Client: Which surface of the target, a UspA domain protein from Halobacteriales, does this minibinder cover?

The target: MYDRVLVPTDGSEGTNEAVTHAIDIAEQYGATLHTLYVVESTRSNETPDDDPLHRVQEAGQKAVDRIVKRAQDAGVTSVEATVTRGVPATEILTYVTEMEIDIAVMATAGRSGESRDLLGSISESVVRESPVPVLLVNVGEAV

The starting binder: QKYTDLFLYIKDPDGSEGWQLRLDEDISEEYEKEIEEAFEKLKKRFPKYAAAFDLFLEQFKKFR

Consultant: Its first strand pairs with the target's last strand, while its second helix lies against a neighbouring target helix. All structures and binding effects here are computed, not measured, and may be mistaken.

Client: Each trial swaps binder residues in the parent, the best design so far. Would you expect Arg22→Asn + Asp24→Gln to destabilise the complex?

Consultant: Yes, it is likely destabilised, so the parent stays. Gln24 settles against target Arg116, but Asn22 gives up the salt bridge to target Asp117, which may matter more.

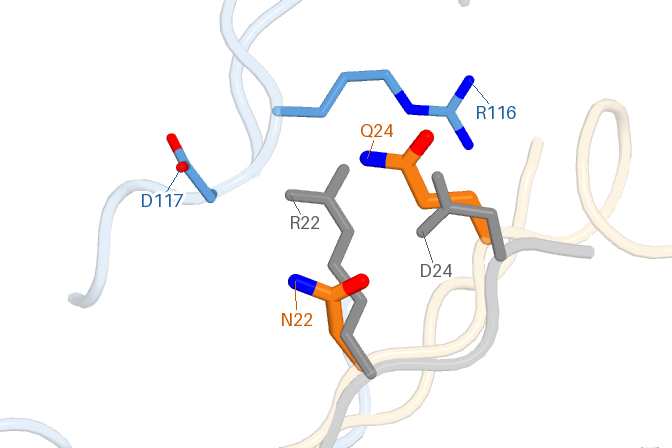
Arg22→Asn + Asp24→Gln beside target Arg116 and Asp117, with old side chains gray, new ones orange and target residues blue. These views use one predicted model apiece and draw its polar contacts as dashes; the text counts only contacts that most of the models share.

Client: Does Ile10→Tyr + Phe56→Met make the association less stable?

Consultant: Yes, it is predicted to be far less stable. Ile10 and Phe56 normally cover hydrophobic target Pro133 and Leu135. Reshaping them may spoil that fit, but the variant has no reliable placement to inspect.

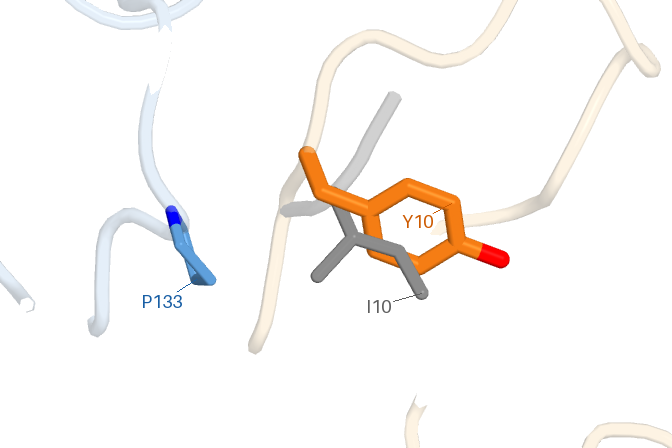
Ile10→Tyr beside target Pro133.

Client: What's the likely effect of Leu8→Glu + Lys11→Gln?

Consultant: A large predicted loss in binding, with no trustworthy arrangement. In the parent, Leu8 grazes target Pro133, Val134 and Leu135, and Lys11 hydrogen-bonds to target Arg128's backbone. Charge beside that greasy stretch could be costly, though either swap may be responsible.

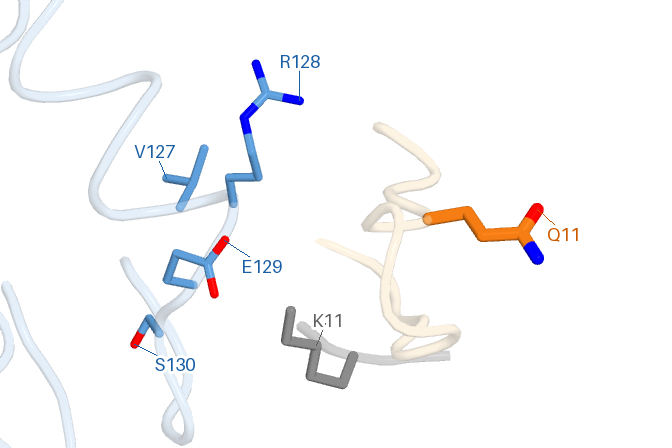
Lys11→Gln, laid onto the parent's pose, near target Arg128 and Ser130.

Client: Should Leu6→Ala + Tyr9→Phe destabilise the complex?

Consultant: Yes, probably severely, and the binder's position becomes uncertain. Leu6 rests on target His21 and Val137, and Tyr9 on target Val127 and Leu136. Phenylalanine keeps the ring, whereas alanine may leave a cavity.

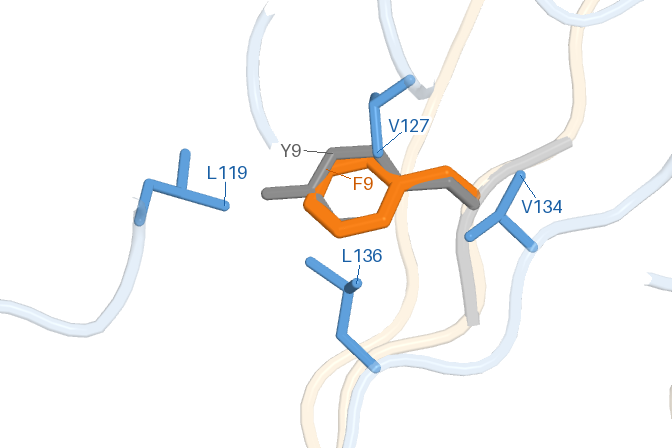
Tyr9→Phe near target Val127, Val134 and Leu136.

Client: Does Lys11→Arg + Ala51→Gln weaken the association?

Consultant: No, predicted association strengthens, and this becomes the parent. Arg11 keeps the bond to target Arg128's backbone. Gln51 still touches target Tyr2 and now reaches target Met1, hydrogen-bonding to its backbone, while binder Tyr49 meets target Pro133. Either swap could supply the gain.

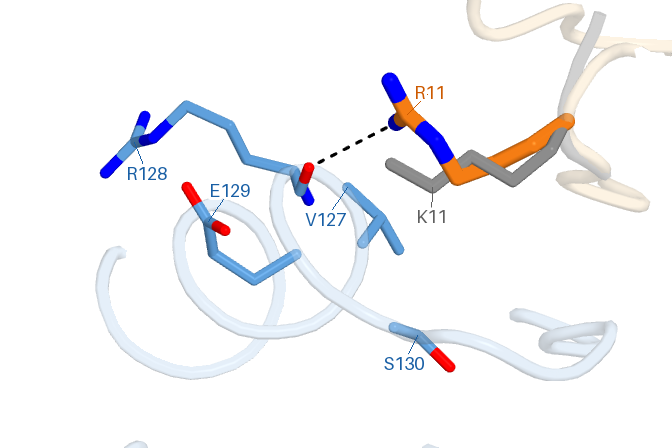
Lys11→Arg near target Arg128 and Ser130.

Client: What would Phe7→Tyr + Gln59→Arg do?

Consultant: A large loss in binding is expected. Tyr7 adds a hydrogen bond to target Arg116's backbone, and Arg59 replaces glutamine's hydrogen bond to target Asp24 with a salt bridge. Yet binder Lys62 and Phe63 lose packing against the target helix, suggesting that arginine crowds its neighbours.

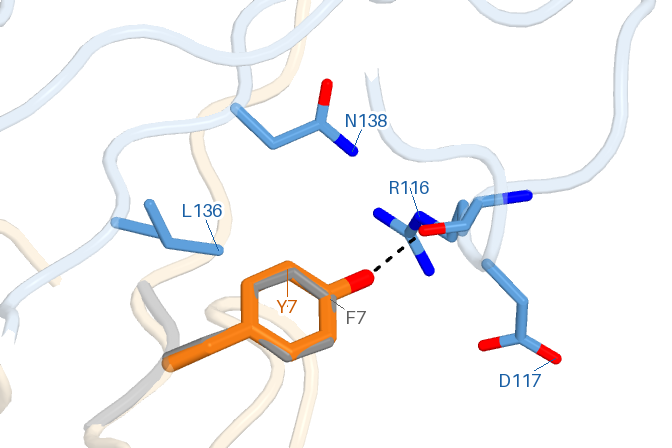
Phe7→Tyr near target Arg116, Leu136 and Asn138.

Client: Would you expect Gln1→Ser + Tyr9→Phe to destabilise the complex?

Consultant: No, it is likely stabilised, and both swaps carry forward. Ser1 retains backbone pairing with target Ala142, Phe9 retains tyrosine's contacts, and binder Lys2 now touches target Glu141. That hardly explains the gain, but the result points to Leu6→Ala as the earlier problem.

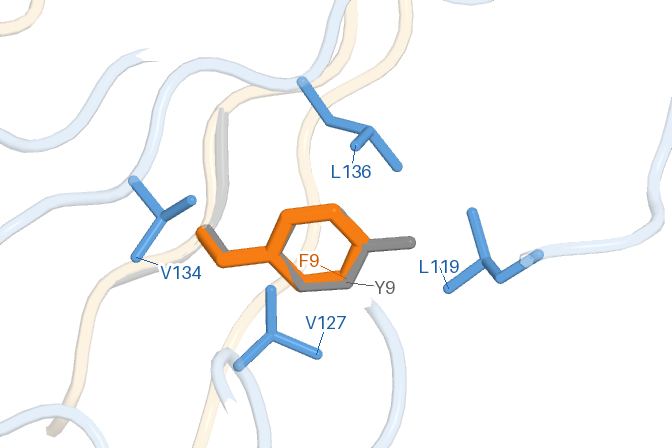
Tyr9→Phe with target Leu119, Val127 and Leu136.

Client: Is the association less stable with Lys2→Glu + Gln59→Asn?

Consultant: Yes, much less, by prediction. Glu2 puts negative charge beside target Glu141. The shorter Asn59 still bonds to target His21 but loses glutamine's contacts with target Asp24 and Ile25. Repulsion and lost reach may both contribute.

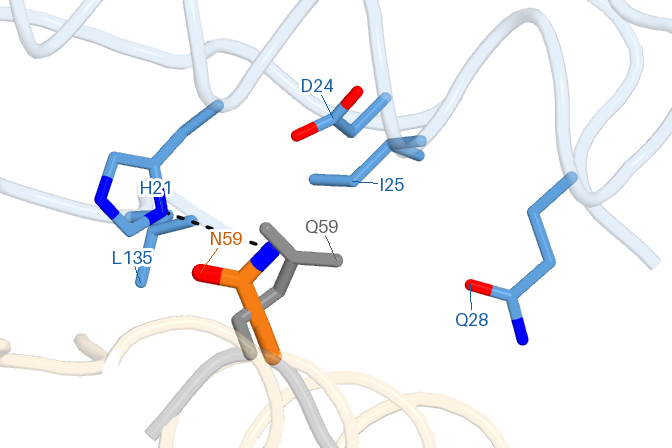
Gln59→Asn near target His21, Asp24 and Ile25.

Client: What's the likely effect of Thr4→Arg + Gln59→Glu?

Consultant: Likely no real change, so the parent stays. Arg4 keeps threonine's contact with target Val139, adding a salt bridge to target Glu17 and a hydrogen bond to target His21. Glu59 faces target Asp24 with like charge, perhaps cancelling that benefit.

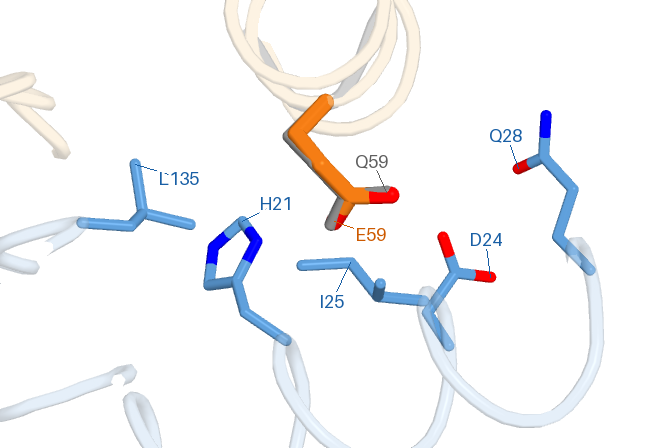
Gln59→Glu near target His21, Asp24 and Ile25.

Client: Would Lys2→Ile + Thr4→Tyr destabilise the complex?

Consultant: No, stability likely stays about the same, and neither is kept. Ile2 adds contact with target Gly140, and Tyr4 hydrogen-bonds to target His21. Binder Asp26, however, loses its salt bridge to target Arg116, a possible offset.

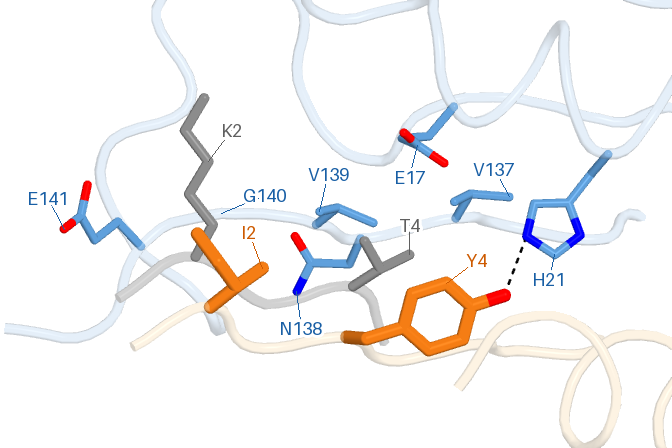
Lys2→Ile + Thr4→Tyr near target His21, Val139, Gly140 and Glu141.

Client: Does Asp5→Pro + Phe7→Ala make the association less stable?

Consultant: Yes, a steep drop is predicted. Both positions keep their backbone pairing, but Pro5 forfeits the salt bridge to target Arg116, and Ala7 lacks the ring that covers target Leu136 and Asn138. The binder strand's tip also loses contacts. Pairing alone seems insufficient.

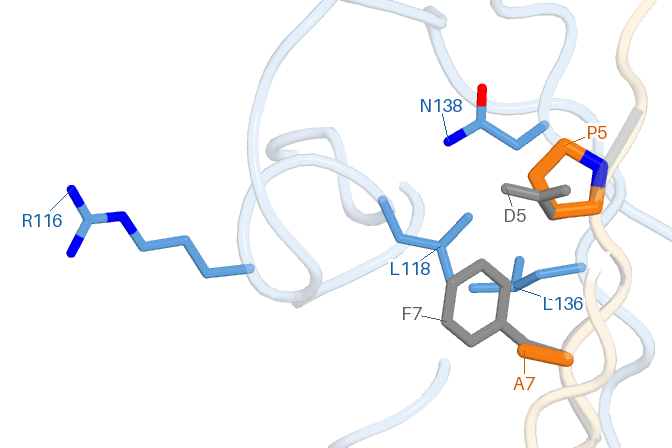
Asp5→Pro + Phe7→Ala near target Arg116, Leu136 and Asn138.

Client: What do you expect from Tyr3→Leu + Phe7→Tyr?

Consultant: A predicted loss in binding. Leu3 gives up tyrosine's packing against target Arg116, Gly140 and Glu141, Tyr7 leaves target Asn138, and binder Asp5 loses its salt bridge. Tyr3's ring may help position target Arg116, though neither swap is tried alone.

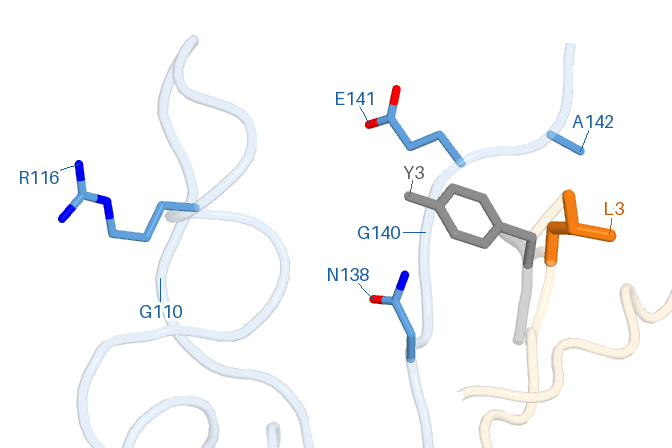
Tyr3→Leu near target Arg116, Gly140, Glu141 and Ala142.

Client: Would you expect Phe9→His + Ala52→Glu to destabilise the complex?

Consultant: No, stability likely changes little, and the parent stands. His9 keeps contact with target Val127 but not Leu136. Glu52, like alanine, touches target Pro133 and hydrogen-bonds to target Tyr2. These polar replacements seem tolerated together.

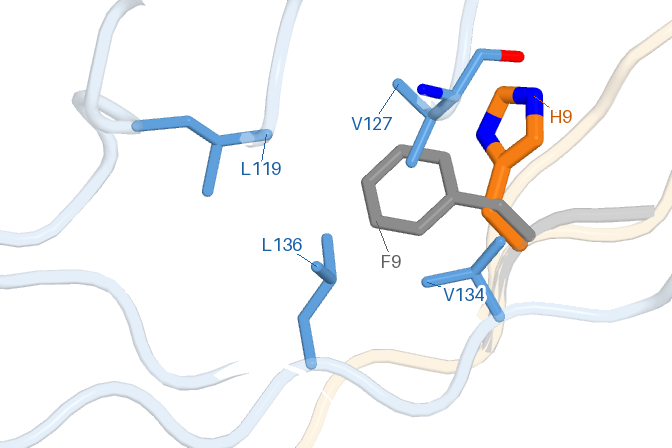
Phe9→His near target Val127, Val134 and Leu136.

Client: Does Asp5→Glu + Gln59→Glu weaken the association?

Consultant: Yes, it is predicted to weaken. Glu5 keeps the charge but hydrogen-bonds to target Asn138 instead of bridging to target Arg116, so length appears to matter. Glu59 again sits near target Asp24, now without a new salt bridge elsewhere.

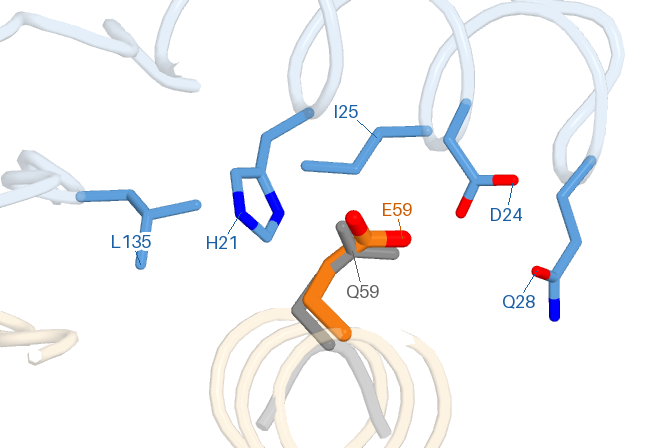
Gln59→Glu with target His21, Asp24 and Gln28.

Client: What's the likely effect of Asp26→Tyr + Phe63→Met?

Consultant: The predicted effect is a loss in binding. Tyr26 drops the salt bridge to target Arg116 and finds no lasting partner. Met63 touches only target His21, whereas phenylalanine's broad ring also covers target Thr20 and Asp24. Either change could account for it.

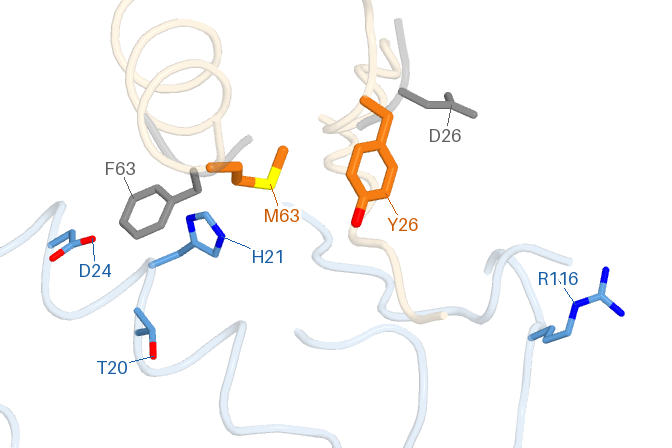
Asp26→Tyr + Phe63→Met near target Thr20, His21, Asp24 and Arg116.

Client: Should Gly18→Ile + Leu55→Ile destabilise the complex?

Consultant: No, it is likely stabilised, making this the parent. Ile18 leans on target Arg128, where glycine offers no side chain. Ile55 keeps leucine's place among target Tyr2, Ile25, Tyr29 and Ile103, and binder Lys2 shifts into a salt bridge with target Glu17. Added packing plausibly helps, but the swaps' contributions can't be separated.

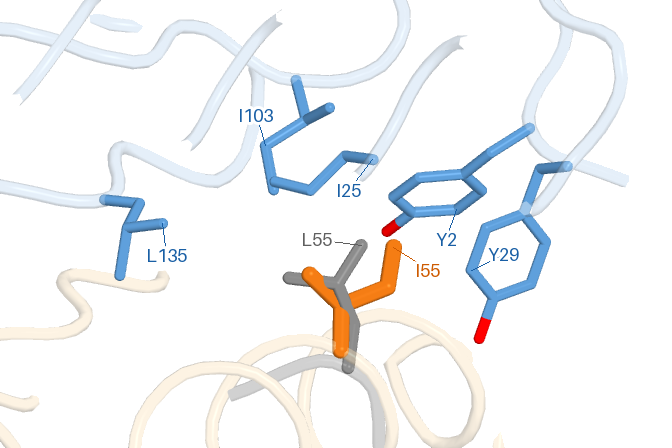
Leu55→Ile among target Tyr2, Ile25, Tyr29 and Ile103.

Client: Does Gln20→Glu + Gln59→Glu make the association less stable?

Consultant: No, predicted stability is about the same, so the parent stays. Binder position 20 has no persistent target contact either way. Glu59 trades the hydrogen bond to target Asp24 for a like-charge encounter but still engages target His21 and Ile25, so any penalty seems small.

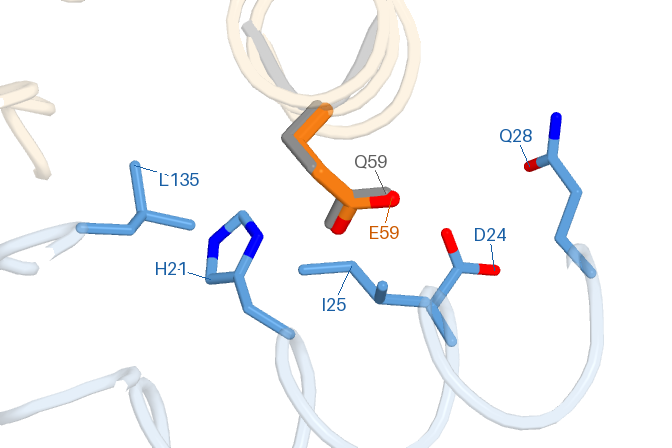
Gln59→Glu beside target His21, Asp24 and Ile25.

Client: Which design comes out best overall?

Consultant: The one carrying Gln1→Ser + Tyr9→Phe + Lys11→Arg + Gly18→Ile + Ala51→Gln + Leu55→Ile. It is predicted to bind far better than the start, with a confidently modelled interface.

Its sequence: SKYTDLFLFIRDPDGSEIWQLRLDEDISEEYEKEIEEAFEKLKKRFPKYAQAFDIFLEQFKKFR

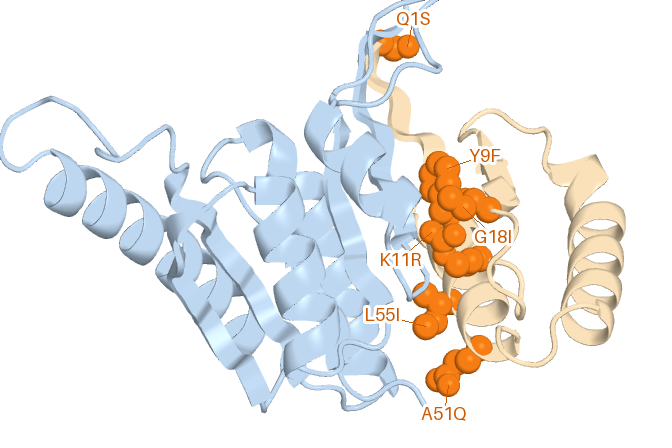
The final complex, with the target pale blue, the binder pale orange and side chains that differ from the start as orange spheres.

Client: What does this target want from a binder?

Consultant: The predictions favor a strand paired along target Val134 to Ala142, bearing sizeable hydrophobic or aromatic side chains: Tyr3, Leu6, Phe7, Leu8, Phe9 and Ile10. Around it, they favor binder Asp5 and Asp26 facing target Arg116, and binder Arg22 facing target Asp117.

On the binder's helix, they favor aliphatic Ile55, aromatic Phe56 and Phe63, and a glutamine-sized hydrogen-bonding residue at 59. Ser1, Arg11, Ile18 and Gln51 also accompany gains, although paired swaps make every individual preference an inference.

They argue against shrinking the strand's hydrophobic side chains, putting acid at binder position 2 or 8, using arginine or asparagine at 59, or giving up the salt bridges to target Arg116 and Asp117. New polar contacts seem a poor trade when existing packing is lost.